Interviewer: The starting design is a 75-residue minibinder: SKREAYLRLFLRDPEALRRFLRSNGFSSDEIEAIEFFFNKARNAFSSDEEKVRRLLRIARELGLMRALLRAIESQ

Its target is the archaeal RNA polymerase subunit Rpo5: MFTKTKSQLEKPKMSIKKHNLVPKHTLLTDKQKEKLLADLHVTIKELPKIRLSDSAIQPLEAKSNDIIKISRESRSAGNSVYYRIVIE

Backbone model:
Amino acid sequence: MFTKTKSQLEKPKMSIKKHNLVPKHTLLTDKQKEKLLADLHVTIKELPKIRLSDSAIQPLEAKSNDIIKISRESRSAGNSVYYRIVIE
Amino acid sequence: SKREAYLRLFLRDPEALRRFLRSNGFSSDEIEAIEFFFNKARNAFSSDEEKVRRLLRIARELGLMRALLRAIESQ
């Protein structure tokens, strides 16, 4: 049993290597939301949506009309940042 | 340009866009987000030139759209 958990000590290749497999979800502040919409020249209706019930944002305790920043760390593919507006 | 040619193709052929994104390792959520911007451009403008200009403008500010352009340039 514990020698098999040595496989755990090998660190799953995914956790060491996969640097961009698990996207990070963060909640924007109101100031960041205003800046984003201005910089992109879009209204909130022009962003893709994410439901409040989505498990990816549940820990953030978001509210309707909040904006979620979704990002992957990636050196090879470059910055993979995008945003979704929370809907009920 | 190569970017513009591909963007015009993807504006006219949504299935080509989806196949391209799957082939280039974009996740389902990323594909949906990219498709959202293509649909918005299709609905907002009648000319391909305006649609392409909108998508390129968004790519200046949005990393996911830049990733699409990099995938195109890799072809």
């Amino acid at each position: 049993m514990f020698t098999k958990t040595k496989s755990q000590l090998e660190k799953p290749k995914m956790s060491i290597k996969k640097h961009n497999l698990v996207p990070k979800h963060t909640l924007l502040t109101d100031k960041q939301k205003e800046k984003l919409l201005a910089d992109l020249h879009v209204t909130i209706k022009e962003l893709p949506k994410i439901r409040l019930s989505d498990s990816a944002i549940q820990p953030l305790e978001a509210k309707s009309n909040d904006i979620i920043k979704i990002s992957r760390e990636s050196r090879s593919a470059g910055n993979s940042v995008y945003y979704r507006i929370v809907i009920e | 340009s190569k970017r513009e040619a591909y963007l015009r193709l993807f504006l006219r052929d949504p299935e080509a866009l989806r196949r391209f994104l799957r082939s280039n390792g974009f996740s389902s959520d990323e594909i949906e987000a990219i498709e959202f911007f293509f649909n918005k451009a299709r609905n907002a403008f009648s000319s391909d030139e305006e649609k392409v200009r909108r998508l390129l403008r968004i790519a200046r500010e949005l990393g996911l759209m830049r990733a699409l352009l990099r995938a195109i340039e890799s072809q």

How does the binder sit?

Designer: All structures and binding effects here come from computer prediction, not laboratory measurement. On the binder's third helix, E30 and E32 form salt bridges with target R72 and R84, while A33, F36 and F37 gather around target P48. The fourth helix lies by target L40 and H41. Binder L62 rests against target Y82 and Y83, and binder G63 and L64 form backbone hydrogen bonds with target V81.

Interviewer: Would the first round's binder mutations, D to A at position 29 and G to P at position 63, disrupt binding?

Designer: No, predicted binding improves greatly, and both carry forward. Position 29 keeps its backbone hydrogen bond to target R84. Position 63 trades its hydrogen bond with target V81 for packing against it. Proline may steady the start of the fifth helix, but neither mutation can be credited alone.

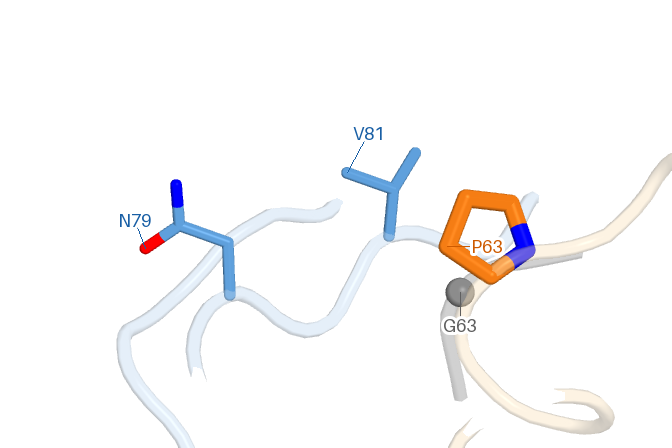
G to P at position 63 beside target N79 and V81, with the old side chain gray, the new one orange and target residues blue. These views use one predicted model apiece and draw its polar contacts as dashes; the discussion ignores those that don't recur across predictions.

Interviewer: Does A to M at position 33 reduce affinity?

Designer: Yes, predicted affinity drops sharply. Alanine fits against target P48 and Y82, whereas with methionine the binder has no reliable placement. The space probably suits a small side chain, and alanine stays.

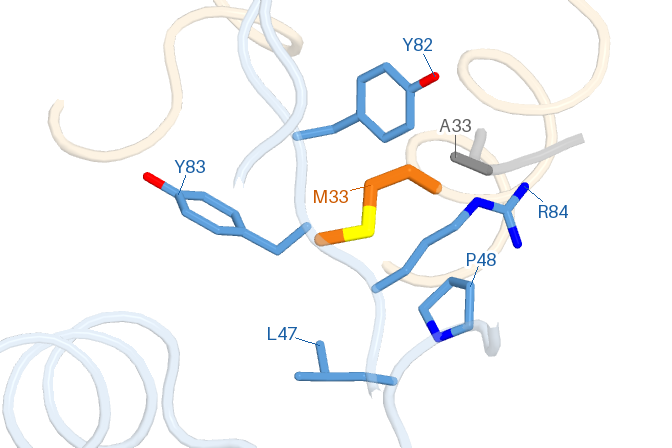
A to M at position 33, near target P48, Y82 and R84.

Interviewer: After N to Y at position 24 and E to R at position 32, does it bind more or less avidly?

Designer: Much less avidly, by prediction. Position 24 loses its backbone hydrogen bond to target S76, and arginine replaces the salt bridge to target R84 with a like charge. Repulsion plausibly contributes, though the two effects are not separated.

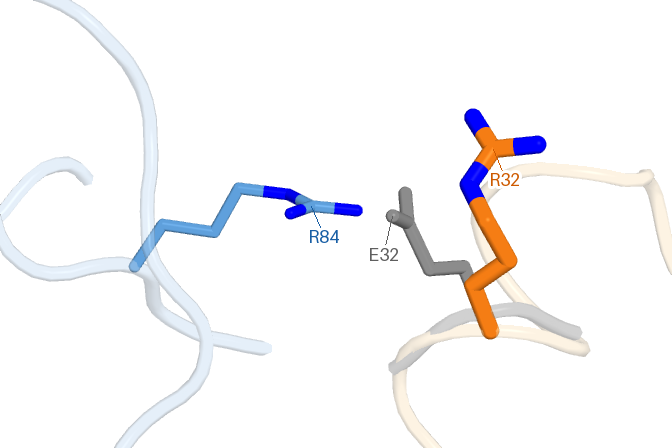
E to R at position 32, beside target R84.

Interviewer: Does binding get worse or better with S to M at position 27?

Designer: Most likely neither, according to the model. This loop serine only grazes target R72, while methionine lies against target P23 and R72. The added contact brings no evident gain, so serine stays.

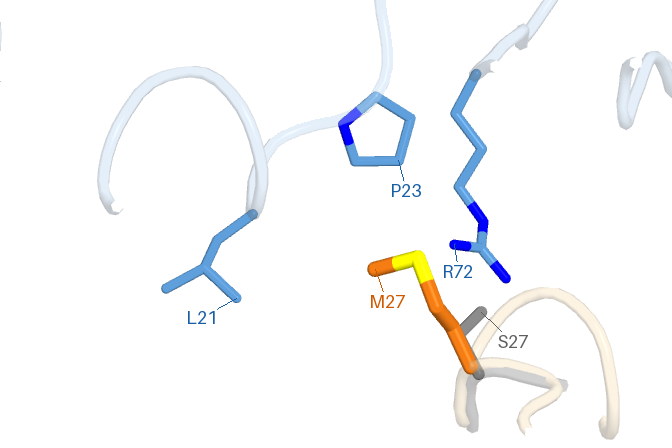
S to M at position 27, with target L21, P23 and R72.

Interviewer: How does F to M at position 36 rank against the best design so far?

Designer: Far below it in predicted binding. Phenylalanine covers target E46, L47 and P48, and the variant finds no convincing fit. A flexible chain probably cannot replace the ring's broad, rigid face.

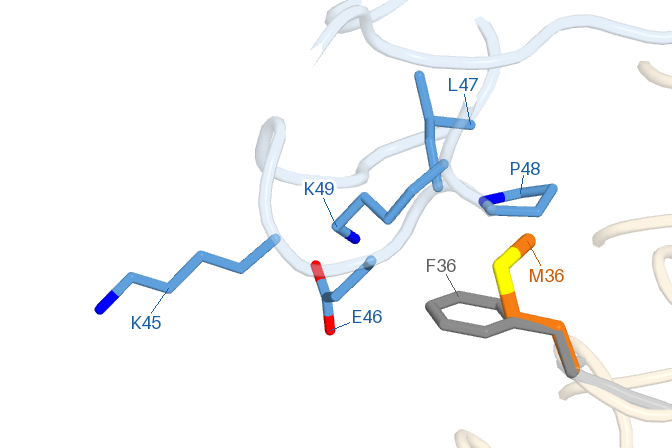
F to M at position 36, overlaid on the earlier pose by target E46, L47 and P48.

Interviewer: Describe the change in predicted affinity from A to L at position 67.

Designer: It rises, and L67 carries forward. Alanine hardly reaches target A77, but leucine extends from the fifth helix to target R75, A77 and S80, apparently filling spare room. Target R75 also gains a salt bridge with binder E30 and a backbone hydrogen bond with binder N24, although binder G25 and A33 lose their links to target R72 and P48, respectively.

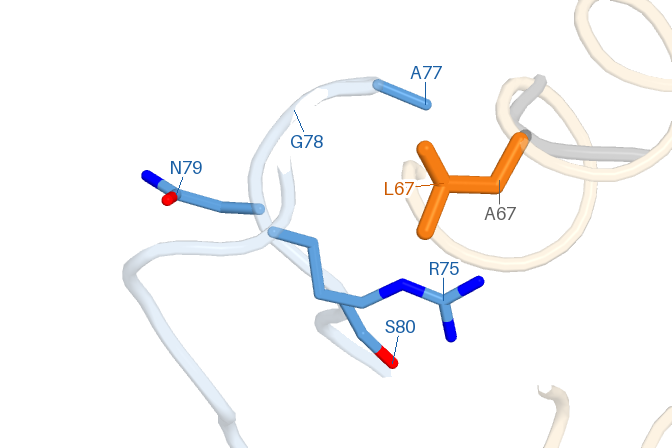
A to L at position 67, with target R75, A77 and S80.

Interviewer: Would L to V at position 62 disrupt binding?

Designer: Yes, modelled binding weakens. Leucine sits against target Y82 and Y83, while valine touches target L40 and Y82 but misses Y83. Binder L67 also slips off target R75. Leucine's shape seems the better match for this loop position.

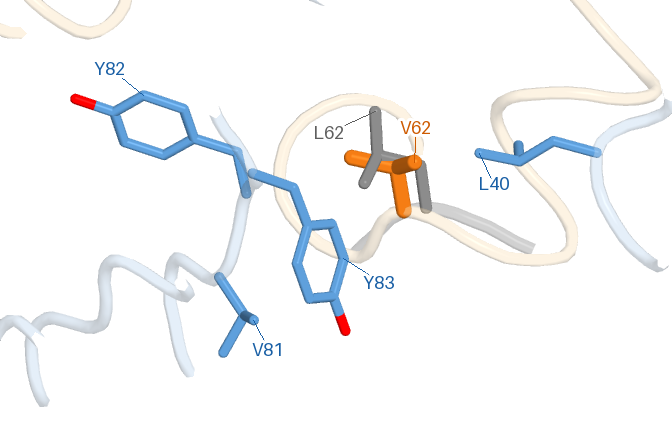
L to V at position 62, among target L40, Y82 and Y83.

Interviewer: Does A to D at position 33 reduce affinity?

Designer: Yes, computed affinity decreases. Aspartate keeps contact with target Y82, reaches P48 and even forms a salt bridge with R84. However, binder L62 loses target Y82, and binder L67 loses target R75. Accommodating a larger, charged group may cost more than the bridge returns.

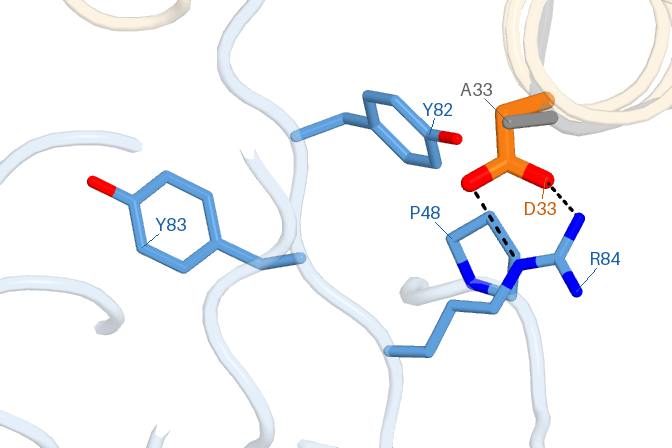
A to D at position 33, near target P48, Y82 and R84.

Interviewer: After E to M at position 61 and L to F at position 62, is binding more or less avid?

Designer: Far less avid, the prediction says. Methionine removes a like charge beside target D39, and phenylalanine meets target L36, L40 and Y83 while leaving Y82. The binder shifts, gaining some contacts but losing polar links to target R75 and R84. The ring's bulk may drive this, but either mutation could contribute.

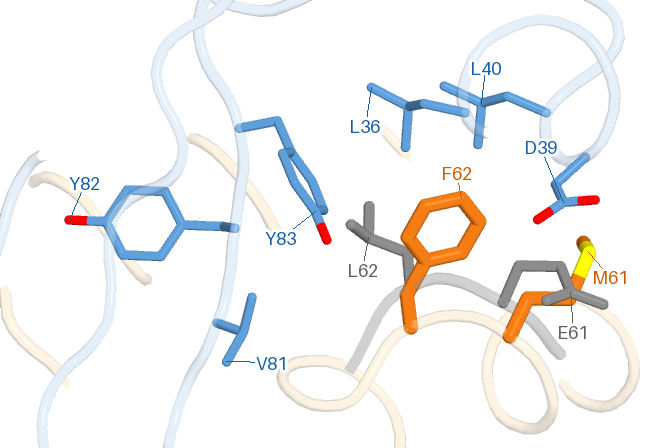
E to M at position 61 and L to F at position 62, with target L36, D39, L40 and Y83.

Interviewer: Is binding worse or better with F to Q at position 37 and L to M at position 64?

Designer: It is expected to be much worse, with no dependable bound arrangement. Binder F37 normally covers target L47 and P48, while binder L64 bonds to the backbone of target V81 and leans on Y82. Polar glutamine may suit that greasy patch poorly, though its share of the loss is unknown.

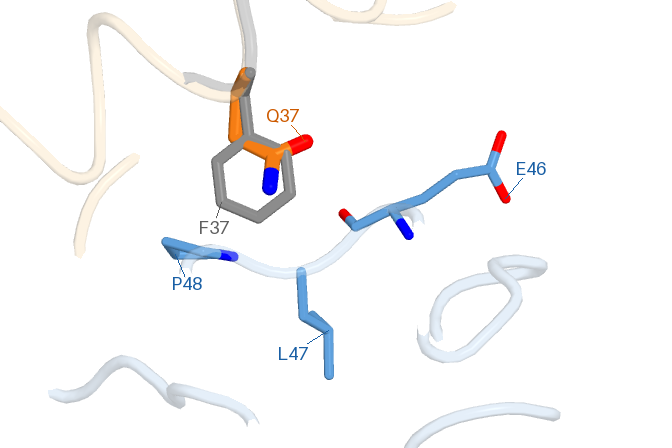
F to Q at position 37, overlaid on the earlier pose by target E46, L47 and P48.

Interviewer: Where does F to D at position 37 with I to T at position 58 rank?

Designer: Far below the best design so far, and the model cannot place it with confidence. Aspartate would put a charge against nonpolar target L47 and P48. Binder I58 only brushes target L40, so any harm from threonine might arise within the binder's own fold.

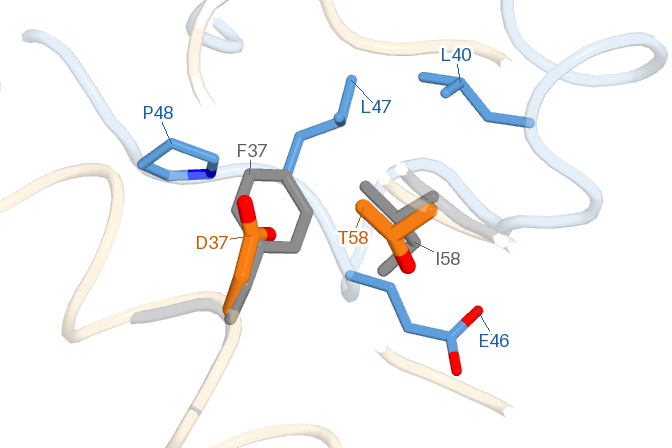
F to D at position 37 and I to T at position 58, overlaid on the earlier pose by target L40, L47 and P48.

Interviewer: Describe what E to N at position 30 and F to M at position 37 do to predicted affinity.

Designer: It falls steeply, leaving the placement uncertain. Binder E30 bridges target R72 and R75, hydrogen bonds to S80 and rests on Y82. Shorter, neutral asparagine cannot form those salt bridges, but losing the ring at position 37 could matter too.

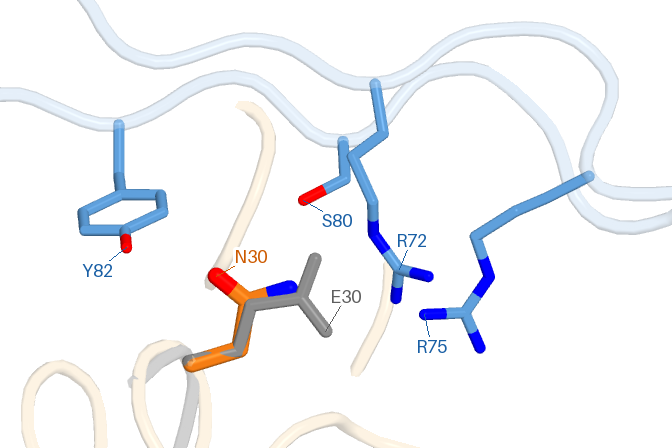
E to N at position 30, overlaid on the earlier pose by target R72, R75, S80 and Y82.

Interviewer: Would E to W at position 30, on its own, disrupt binding?

Designer: Yes, severely in the prediction, and no clear binding mode emerges. This round isolates position 30. Bulky, uncharged tryptophan presumably cannot stand in for a carboxylate between target R72 and R75.

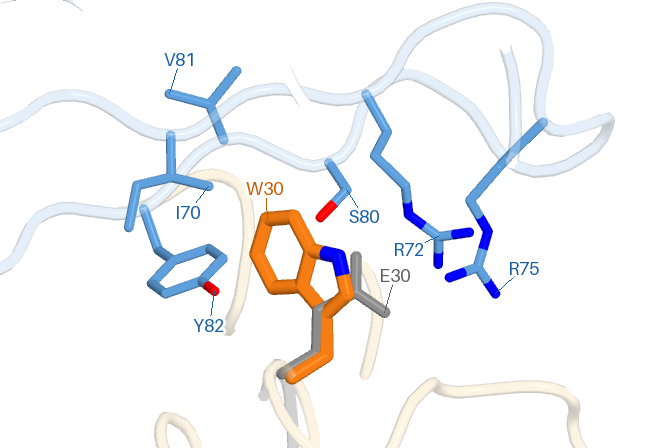
E to W at position 30, overlaid on the earlier pose by target R72, R75 and Y82.

Interviewer: Do E to K at position 32 and P to Q at position 63 reduce affinity?

Designer: Yes, predicted affinity plunges, with no trustworthy pose to inspect. Lysine would face target R84 with a like charge where there was a salt bridge, and glutamine removes the rigid ring against target V81. Either could be responsible.

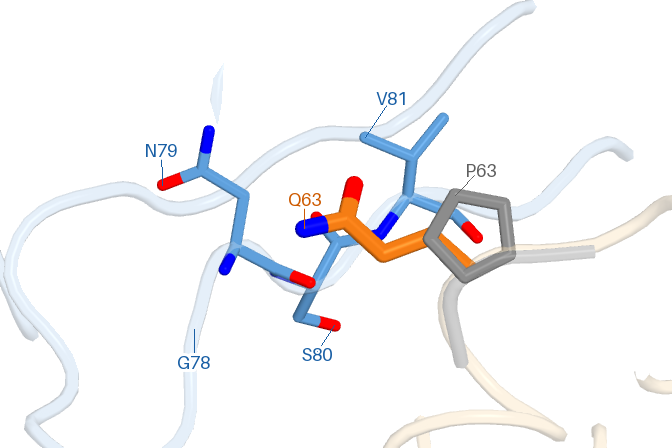
P to Q at position 63, overlaid on the earlier pose by target N79, S80 and V81.

Interviewer: After A to K at position 33, does it bind more or less avidly?

Designer: Much less avidly in the model, which settles on no firm placement. Alanine tucks against target Y82, where lysine is probably too long. Methionine, aspartate and lysine differ in charge yet all lose, which points to size.

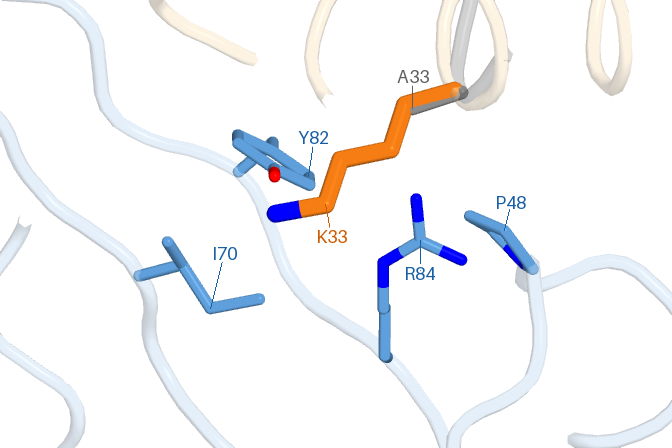
A to K at position 33, overlaid on the earlier pose by target P48, Y82 and R84.

Interviewer: Does binding get worse or better with G to M at position 25 and E to R at position 61?

Designer: Far worse, by prediction. Methionine scarcely reaches target R72. Arginine forms a salt bridge with target D39 but approaches the target's positive K35. Despite new packing elsewhere, polar links to target R75 and R84 vanish. The binder's loop may need glycine's flexibility, though this pair cannot establish that.

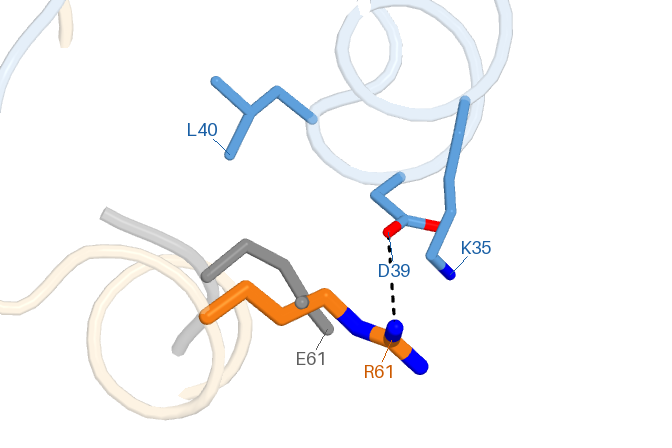
E to R at position 61, with target K35, D39 and L40.

Interviewer: How does E to Q at position 61 rank against the best design so far?

Designer: About level in predicted binding, so glutamate stays. Glutamine removes the like charge near target D39 and still touches L40, but packing on D39 goes, as does binder N24's bond to target R75. That repulsion seems a minor burden at most.

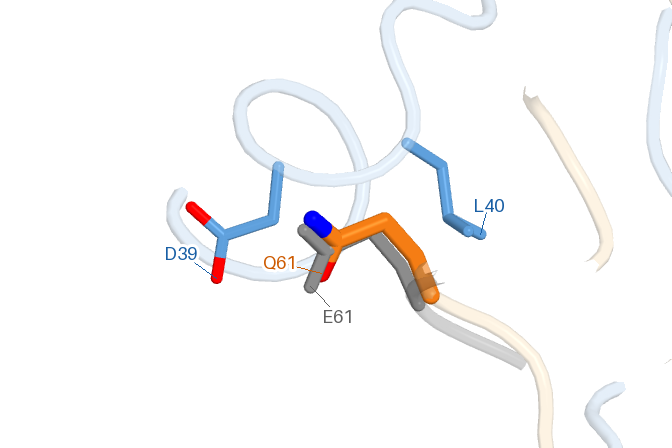
E to Q at position 61, beside target D39 and L40.

Interviewer: Describe the change in predicted affinity from F to I at position 36 and L to Y at position 62.

Designer: It falls a long way, and the complex is no longer well defined. Isoleucine removes the ring over target E46, L47 and P48, while tyrosine adds bulk beside target Y82 and Y83. Earlier single mutations show both positions are sensitive, so both may contribute.

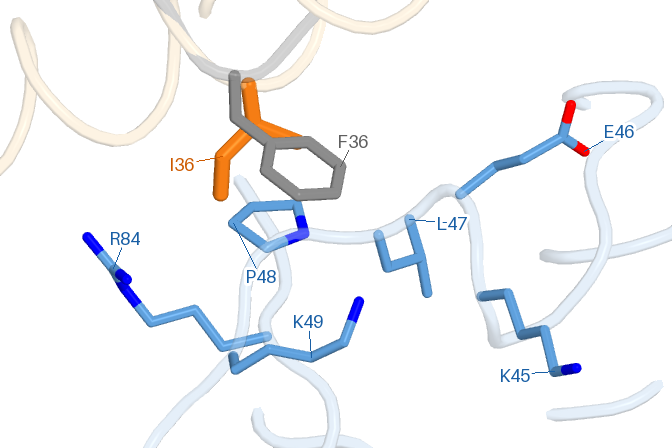
F to I at position 36, overlaid on the earlier pose by target E46, L47 and P48.

Interviewer: Which design is best overall?

Designer: The one combining D to A at position 29, G to P at position 63 and A to L at position 67. It has a confidently modelled interface and is predicted to bind far better than the start: SKREAYLRLFLRDPEALRRFLRSNGFSSAEIEAIEFFFNKARNAFSSDEEKVRRLLRIARELPLMRLLLRAIESQ

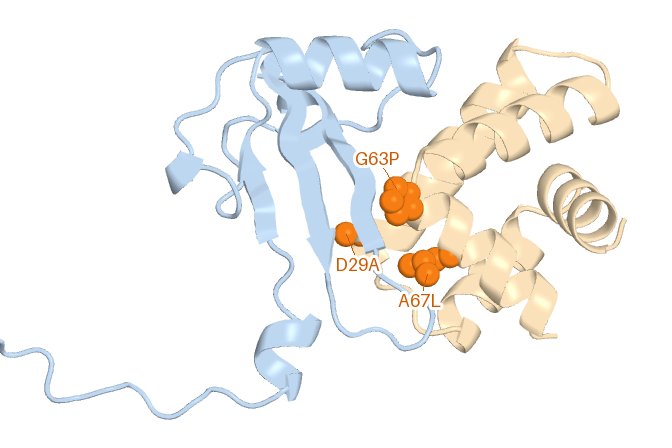
The final complex, with the target pale blue, the binder pale orange and side chains that differ from the start as orange spheres.

Interviewer: What does this target want from a binder?

Designer: The predictions favor acidic side chains facing its arginines, with binder E30 at target R72 and R75 and binder E32 at target R84. They favor a small alanine at position 33 against target Y82, and phenylalanines at 36 and 37 over target L47 and P48. Leucine suits position 62 by the target's tyrosines and position 67 by target R75, A77 and S80, while binder P63 and L64 hold target V81. Support for positions 29, 32, 37, 63 and 64 comes only from paired mutations.

Positions 27 and 61 tolerate some change without predicted gain. The predictions argue against enlarging position 33, giving up the rings or the arginine-facing acids, or reshaping L62. Even a new salt bridge can accompany weaker predicted binding when established contacts are lost.